Fitting a nanobody to the single-stranded DNA-binding protein of Elizabethkingia

The chemical problem at this site is to cover greasy side chains while accommodating the charges beside them. The target offers a helical stretch where Ile62 and Phe66 lie among Glu61, Lys64 and Asn65, with Leu68, Met71, Lys100 and the terminal Tyr103 nearby. Burying hydrocarbon is generally favorable, but burying a polar group without a partner is costly.

Target sequence: MEKTNRIYLSGEIIADVDFSCESCAIAWVKLETIDSFVDEAGEEYSTVQDHNLVAVGNIAEIFKNFLLKGMKIQVWGKLAYHSYKEGDKDLRHVSIHVEKVKY

Starting nanobody sequence: QVQLQESGGGLVQAGGSLRLSCAASGNIDSDSIVGWYRQAPGKEREFVAGIPPGGQTRYADSVKGRFTISRDNAKNTVYLQMNSLKPEDTAVYYCAVFIYEEGEGGRYRKYWGQGTQVTVSS

Predicted structure:
Amino acid sequence: MEKTNRIYLSGEIIADVDFSCESCAIAWVKLETIDSFVDEAGEEYSTVQDHNLVAVGNIAEIFKNFLLKGMKIQVWGKLAYHSYKEGDKDLRHVSIHVEKVKY
Amino acid sequence: QVQLQESGGGLVQAGGSLRLSCAASGNIDSDSIVGWYRQAPGKEREFVAGIPPGGQTRYADSVKGRFTISRDNAKNTVYLQMNSLKPEDTAVYYCAVFIYEEGEGGRYRKYWGQGTQVTVSS
């Protein structure tokens, strides 16, 4: 069985795309997803989550020039974790490095 | 491999209209991201308009309300309707397509056309 790191999300861009780098093309994007489920009693619930997307190069240009807050998109990519320390605590940030987008 | 050819440029008086066409040699499938860019003399190439597969178009602020991008998948062609042209719109206009290429590490490749000159006289 192969080890894999693949992610697919379908959601809405909920903040202006942040494109900030003097010498590189990097975009940071907030994507909202909503998961709906029905509990044992038949009650319907939904969970709202936001996700940090990172895109570089041509994908970053796509986000900068072609995508706006409020757009619904599909993304494929990989999870990436950054570990760092704040005082004595080990903390982790997670992001999705975008490889493909549809809108 | 995709090759793009722009056409429809020319000389026009201020306030006039032009329609640019971008024909692709390969199929611009429904997943391709297509846009128009322009470059005025002495300036960097800038984004003008983009059309996603779903039809939610994007425009640079300087052209909003005057330019309209559209797409005809049957003809494999993207259009830019330019109305109320100003001398500031004088530039070489380029069409670009971003195509997702499958394979190890899959990535977007950007293809450019050769450009078409638009000159707006006062």
């Amino acid at each position: 069985m192969e080890k894999t790191n693949r992610i697919y999300l379908s959601g809405e861009i909920i903040a202006d795309v942040d494109f900030s780098c003097e010498s590189c093309a990097i975009a940071w994007v907030k994507l909202e997803t909503i998961d709906s489920f029905v509990d044992e009693a038949g009650e319907e619930y939904s969970t709202v989550q936001d996700h940090n997307l990172v895109a570089v190069g041509n994908i970053a240009e796509i986000f900068k020039n072609f995508l706006l807050k409020g757009m619904k998109i599909q993304v494929w990519g990989k999870l990436a974790y950054h570990s760092y320390k704040e005082g004595d605590k080990d903390l982790r940030h997670v992001s999705i490095h975008v490889e493909k987008v549809k809108y | 491999q995709v090759q793009l050819q722009e056409s429809g440029g020319g000389l026009v008086q201020a306030g006039g209209s032009l329609r640019l066409s971008c024909a692709a040699s390969g199929n611009i499938d429904s997943d391709s991201i297509v846009g128009w860019y322009r470059q005025a003399p002495g300036k960097e190439r800038e984004f003008v308009a983009g059309i996603p597969p779903g039809g939610q178009t994007r425009y640079a602020d300087s052209v909003k309300g005057r330019f309209t991008i559209s797409r005809d998948n049957a003809k494999n062609t993207v259009y830019l309707q330019m109305n109320s042209l100003k001398p500031e719109d004088t530039a070489v206009y380029y069409c670009a397509v971003f195509i997702y290429e499958e394979g190890e590490g899959g990535r977007y490749r950007k293809y450019w056309g050769q450009g078409t000159q638009v000159t707006v006289s006062s």

Residues are numbered sequentially along each chain, without an antibody numbering scheme. Every structure and binding verdict here comes from computation, and none is measured. Each mutant is made from the working design, the best so far, and compared with it. All substitutions are in the binder.

Problem. Is R58E with F98G likely to make the binder stickier toward the target?

Solution. No, likely far less sticky. In CDR2, Arg58 hydrogen-bonds to the backbone of target Asn65 and Leu67, while Phe98 in CDR3 rests against target Asn58, Glu61, Ile62 and Phe66. The mutant cannot be placed reliably. Charge reversal and loss of the ring could each be responsible.

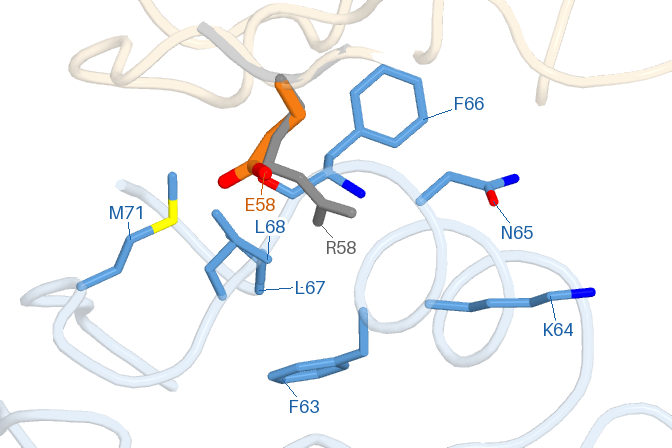
R58E laid onto the earlier design's pose near target Asn65, Phe66 and Leu67, with the old side chain gray, the new one orange and target residues blue. In every panel, a dashed line is a polar contact in that particular model; some don't hold up in repeat predictions, and the text doesn't count them.

Problem. Assess whether G54Q with F98L damages binding to the target.

Solution. It does; predicted binding suffers. Position 54 in CDR2 only grazes target Tyr103 before and after. Leu98 keeps target Asn58 and Ile62 but loses Glu61 and Phe66, and the binder's Tyr37 loses its hydrogen bond to target Asn65. Leucine may be too small to replace the ring, though it is not tested alone.

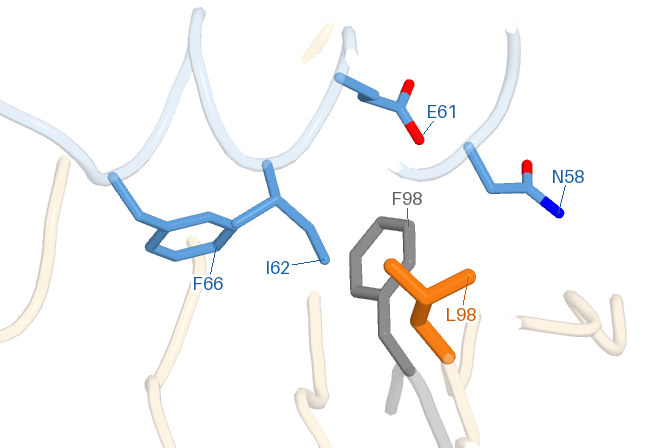
F98L beside target Asn58, Glu61, Ile62 and Phe66.

Problem. Predict the consequence of R58K with Y108I for target engagement.

Solution. Probably weaker engagement. Lys58 stays positive and hydrogen-bonds to the backbone of target Lys64 instead of Asn65 and Leu67. In CDR3, Tyr108 lies against target Ile59, Ile62 and Lys100 and makes hydrogen bonds with Asn58 and Val101, whereas Ile108 retains only Ile62. That loss is the likelier cause, since isoleucine has neither tyrosine's reach nor its hydroxyl.

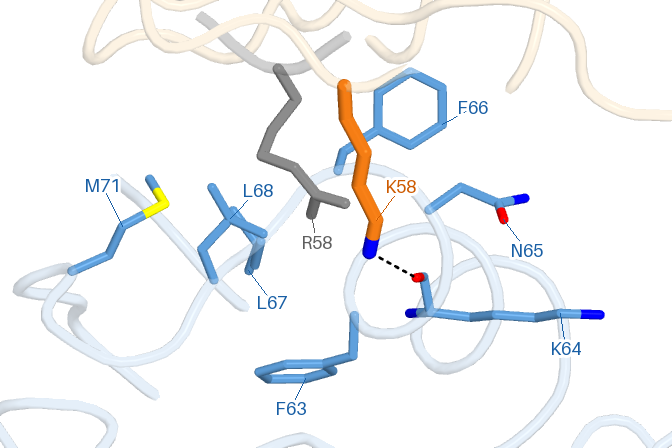
R58K beside target Lys64, Asn65, Leu67 and Leu68.

Problem. After Y100G, does predicted binding go down?

Solution. Yes, it goes down. The binder's Tyr100 in CDR3 leans on target Lys100, and glycine makes no lasting contact. This lone substitution shows that the residue matters, perhaps because its ring covers the hydrocarbon stem of the lysine, or because glycine loosens the loop.

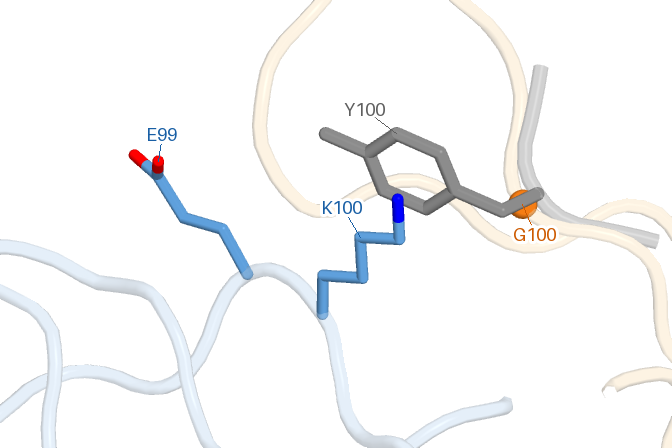
Y100G beside target Glu99 and Lys100.

Problem. Is G50R with P52L likely to make the binder stickier?

Solution. No, likely much less sticky. In CDR2, Gly50 just brushes target Phe66 and Pro52 meets target Tyr103. No dependable complex emerges for the mutant. A long, charged arginine may not fit where glycine sits, but the effect of Leu52 cannot be separated out.

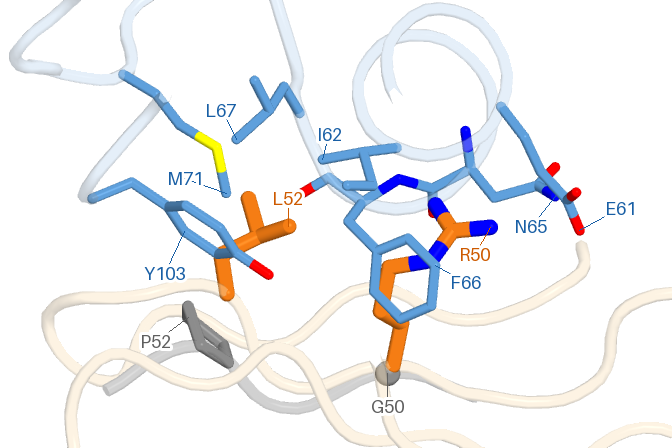
P52L and G50R laid onto the earlier design's pose near target Phe66 and Tyr103.

Problem. Assess whether K110W damages binding.

Solution. It does; predicted binding suffers badly. Lys110 in CDR3 forms a salt bridge with target Glu61, and with tryptophan there the binder finds no convincing position. This substitution alone is enough, presumably because it removes the acid's partner, adds too much bulk, or both.

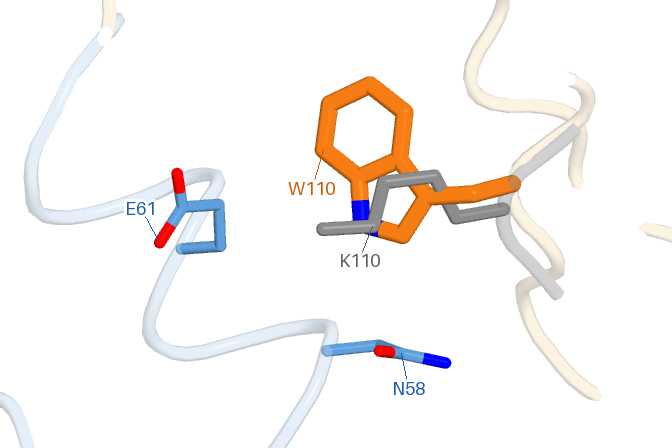
K110W beside target Asn58 and Glu61.

Problem. Predict the consequence of I51Y with F98L for engagement.

Solution. Probably weaker engagement. Position 51 in CDR2 hardly reaches the target as either residue. Leu98 again gives up target Glu61 and Phe66, and the salt bridge from binder Asp31 to target Lys102 also disappears. A second decline with a different companion strengthens the inference that position 98 favors its aromatic ring.

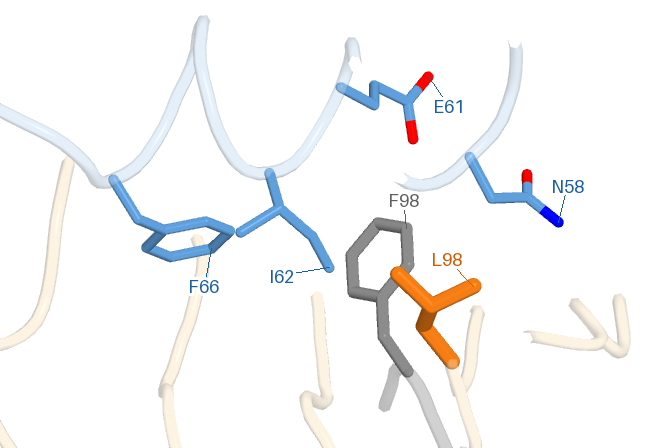
F98L with target Asn58, Glu61, Ile62 and Phe66.

Problem. After V34P with G50P, does predicted binding go down?

Solution. No, it stays about level. Position 34 in CDR1 remains at the fringe of target Phe66, and Pro50 makes no persistent contact. Elsewhere, binder Asp31 gains a salt bridge to target Lys100 while a few other contacts lapse. Position 50 seems able to take a compact, uncharged residue.

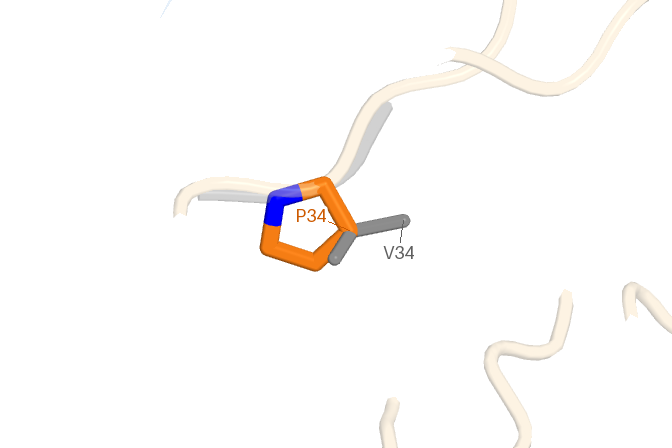
V34P, with no target residue close enough to be drawn.

Problem. Is Q56F likely to make the binder stickier?

Solution. No, likely about unchanged. Gln56 in CDR2 touches target Met71, and phenylalanine keeps that contact and adds Leu68. The ring suits those greasy neighbors, yet the added contact brings no clear gain, so Gln56 stays.

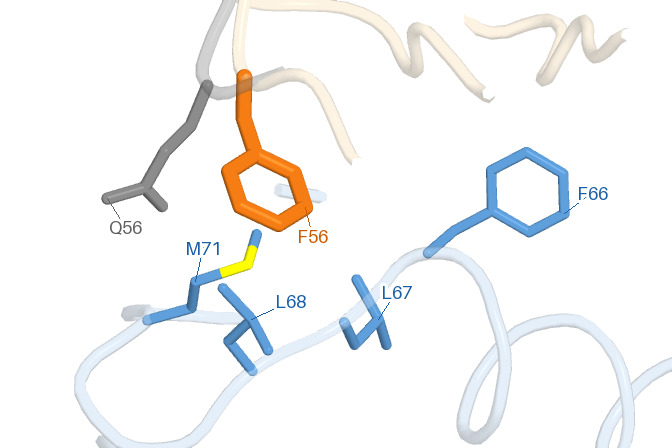
Q56F beside target Leu68 and Met71.

Problem. Assess whether Y100F with Y108I damages binding.

Solution. It does; predicted binding suffers severely, and no trustworthy arrangement of the complex is found. Both binder tyrosines normally touch target Lys100. Phe100 keeps a ring but lacks the hydroxyl, while Ile108 lacks both. Y108I has now appeared in two weakened mutants and is the main suspect, though Y100F may contribute to this larger drop.

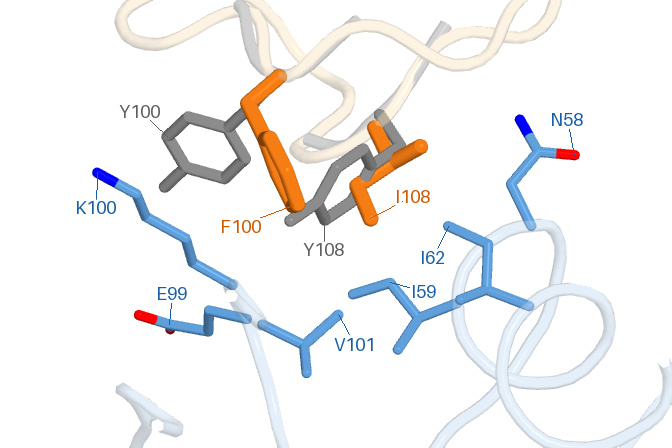
Y108I and Y100F near target Ile59, Ile62, Lys100 and Val101.

Problem. Predict the consequence of D31M with G50K for engagement.

Solution. Probably far weaker engagement, with the binder's placement left uncertain. Methionine cannot reproduce the salt bridge from Asp31 in CDR1 to target Lys102. Lys50, like Arg50 earlier, puts a long cation near target Phe66. Since proline is tolerated there, length or charge may be the trouble, though neither cation is tested alone.

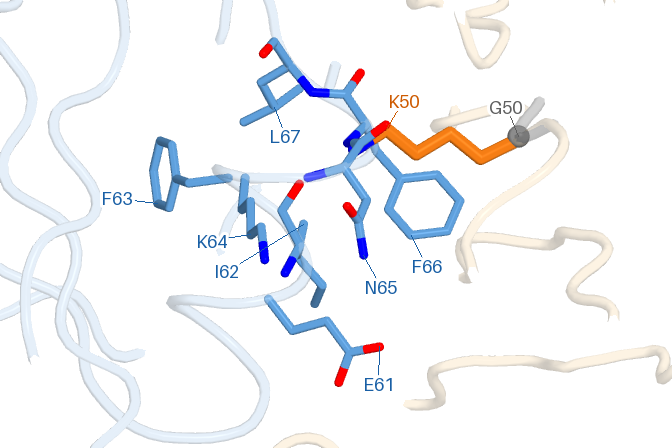
G50K laid onto the earlier design's pose near target Ile62, Asn65 and Phe66.

Problem. After I33V with V34T, does predicted binding go down?

Solution. No, it holds roughly level. In CDR1, the shorter Val33 keeps target Phe66 and Tyr103 but loses Ile62, and Thr34 remains peripheral. The backbone of binder Asp31 gains a hydrogen bond to target Tyr103, while some other contacts fade. Position 33 apparently can spare a little bulk.

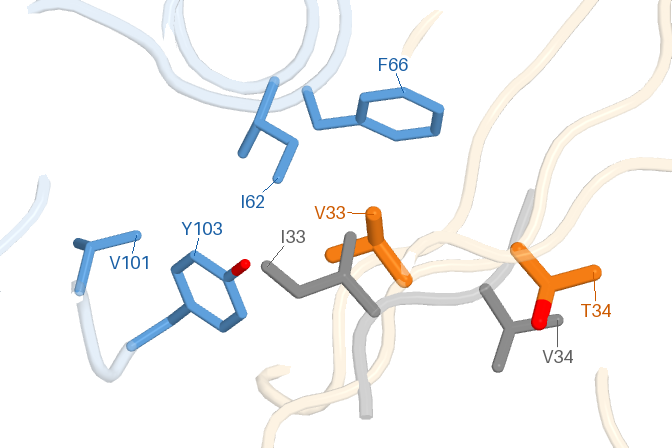
I33V and V34T near target Ile62, Phe66 and Tyr103.

Problem. Is P53L likely to make the binder stickier?

Solution. No, likely much the same. Pro53 in CDR2 sits against target Tyr103, whereas leucine only skims it. This contact seems to contribute little, and the starting sequence remains the working design.

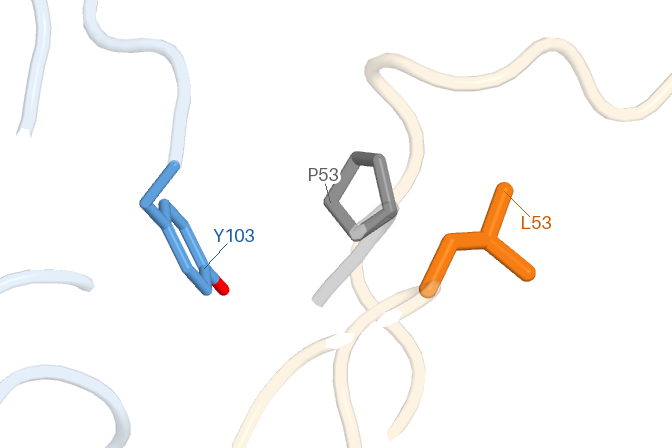
P53L beside target Tyr103.

Problem. Assess whether I33P with R58K damages binding.

Solution. It doesn't; predicted binding improves. Pro33 keeps target Phe66 and Tyr103, Lys58 again bonds to the backbone of target Lys64, and binder Pro52 gains contact with target Phe66. The contacts do not clearly explain the gain; proline may stiffen CDR1 in a useful shape. Neither substitution earns sole credit, but the result points further to Y108I as the earlier liability. Both substitutions enter the working design.

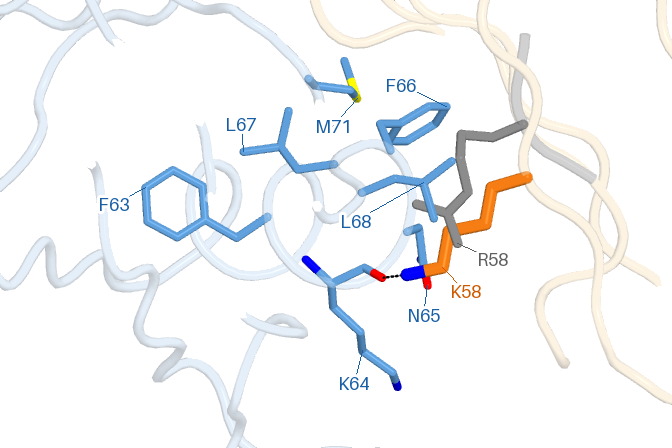
R58K with target Lys64, Asn65, Leu67 and Leu68.

Problem. Predict the consequence of K58A with F98V for engagement.

Solution. Probably much weaker engagement. Alanine lacks the amine that Lys58 offers to the backbone of target Lys64, and valine is too short to span the target's helix from Asn58 to Phe66 as Phe98 does. The modelled complex is unreliable, just as when these two positions first lost their cation and ring together.

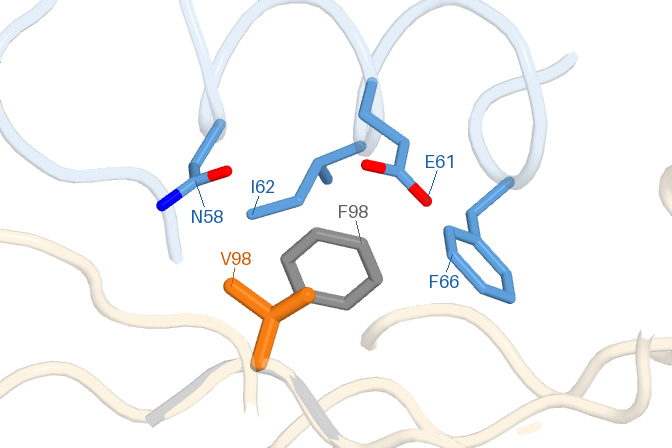
F98V beside target Asn58, Glu61, Ile62 and Phe66.

Problem. After P52I, does predicted binding go down?

Solution. No, it goes up instead. Pro52 touches target Phe66 and Tyr103, and isoleucine extends this to Leu67 and Met71. The backbone of binder Asp31 also gains a hydrogen bond to target Tyr103. This lone substitution probably fills the hydrophobic patch better, which also casts more suspicion on Arg50 in the earlier mutant carrying Leu52. Ile52 joins the working design.

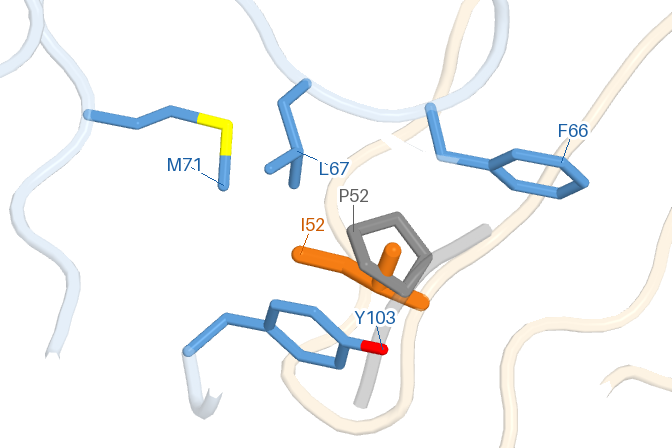
P52I among target Phe66, Leu67, Met71 and Tyr103.

Problem. Is V34S with I52P likely to make the binder stickier?

Solution. No, likely less sticky. Ser34, like valine, scarcely meets target Phe66. Restoring Pro52 gives up target Leu67, Met71 and Tyr103, and binder Asp31 loses its backbone hydrogen bond. Since other changes at position 34 have been tolerated, the reversal at 52 is the probable cause.

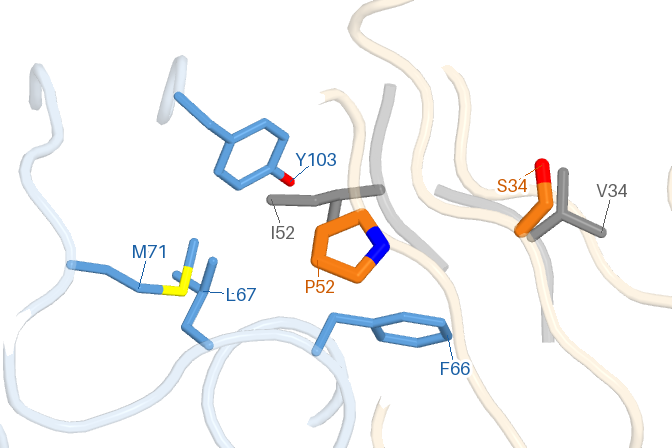
I52P and V34S near target Phe66, Leu67, Met71 and Tyr103.

Problem. Assess whether P33F with K110R damages binding.

Solution. It does; predicted binding suffers. Arg110 preserves the salt bridge to target Glu61. In the current pose Pro33 touches target Ile62, Phe66 and Tyr103, and Phe33 trades Tyr103 for Val101. Binder Asp31 and Pro53 also lose their contacts with target Tyr103. The large ring may disturb that corner, although a cost from arginine is not excluded.

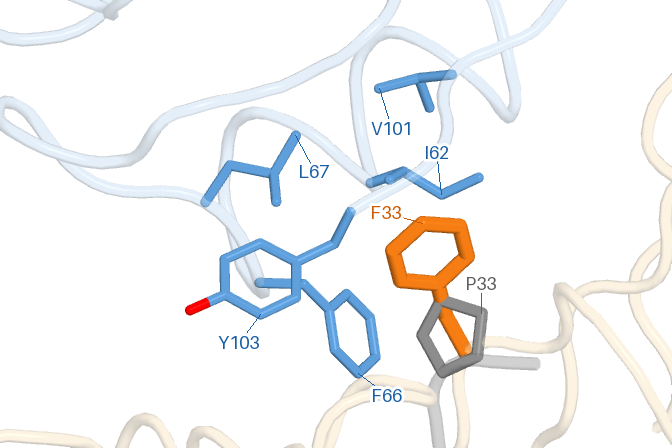
P33F among target Ile62, Phe66, Val101 and Tyr103.

Problem. Predict the consequence of S32A with Q56R for engagement.

Solution. Probably stronger engagement. Ser32 in CDR1 has no regular contact, and alanine only grazes target Tyr103. Arg56 gives up target Leu68 but keeps Met71, lies against Tyr103 and hydrogen-bonds to its backbone. Arginine offers both a hydrocarbon stem and a hydrogen-bonding tip, the latter missing from Phe56. That may explain the gain, though Ala32 could share the credit. Both substitutions are kept.

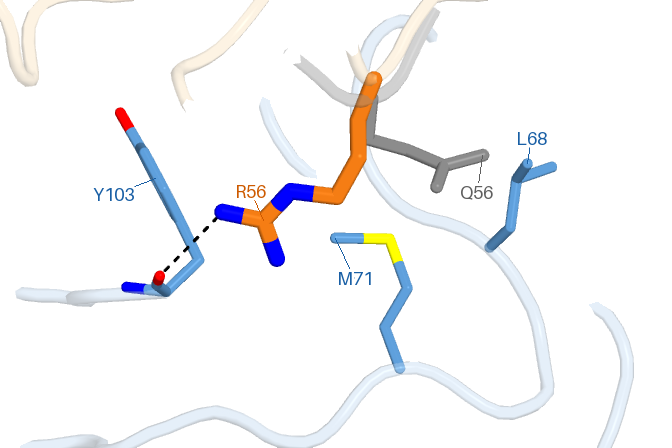
Q56R beside target Leu68, Met71 and Tyr103.

This last mutant is the best design overall. It carries S32A, I33P, P52I, Q56R and R58K, has a confidently modelled interface, and is predicted to bind far better than the starting nanobody.

Final sequence: QVQLQESGGGLVQAGGSLRLSCAASGNIDSDAPVGWYRQAPGKEREFVAGIIPGGRTKYADSVKGRFTISRDNAKNTVYLQMNSLKPEDTAVYYCAVFIYEEGEGGRYRKYWGQGTQVTVSS

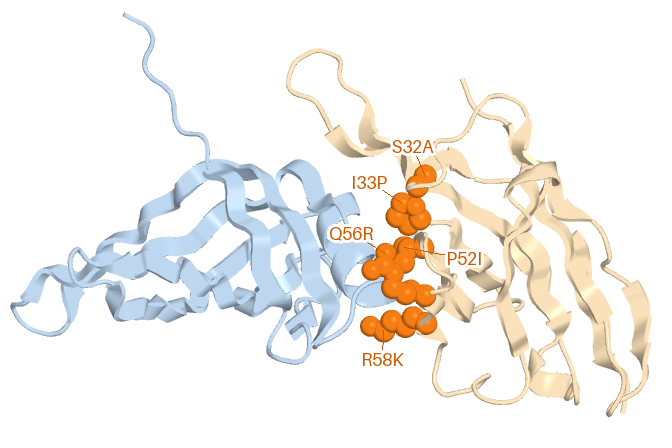
The whole final complex, with the target pale blue, the binder pale orange and the side chains that differ from the start as orange spheres.

Along the target's helix and neighboring strand, the predictions favor keeping the binder's CDR3 intact: Phe98 over target Ile62 and Phe66, Tyr100 and Tyr108 against target Lys100, and Lys110 paired with target Glu61. The binder's Glu102 also forms a salt bridge with target Lys100, and its framework Tyr37 hydrogen-bonds to target Glu61, though neither is varied here.

Around target Phe66, Met71 and Tyr103, the predictions favor a compact residue such as proline at binder position 33 and the branched, hydrophobic isoleucine at 52. They also favor long, positive hydrogen-bond donors facing the target's backbone, with arginine at 56 and lysine at 58, although each arrives with a companion substitution. Positions 34 and 53 appear forgiving.

They disfavor glycine at binder position 100 and tryptophan at 110. On the less direct evidence of paired substitutions, they also argue against smaller side chains at 98 or 108, a long cation at 50, a bulky ring at 33, and loss of the positive charge at 58.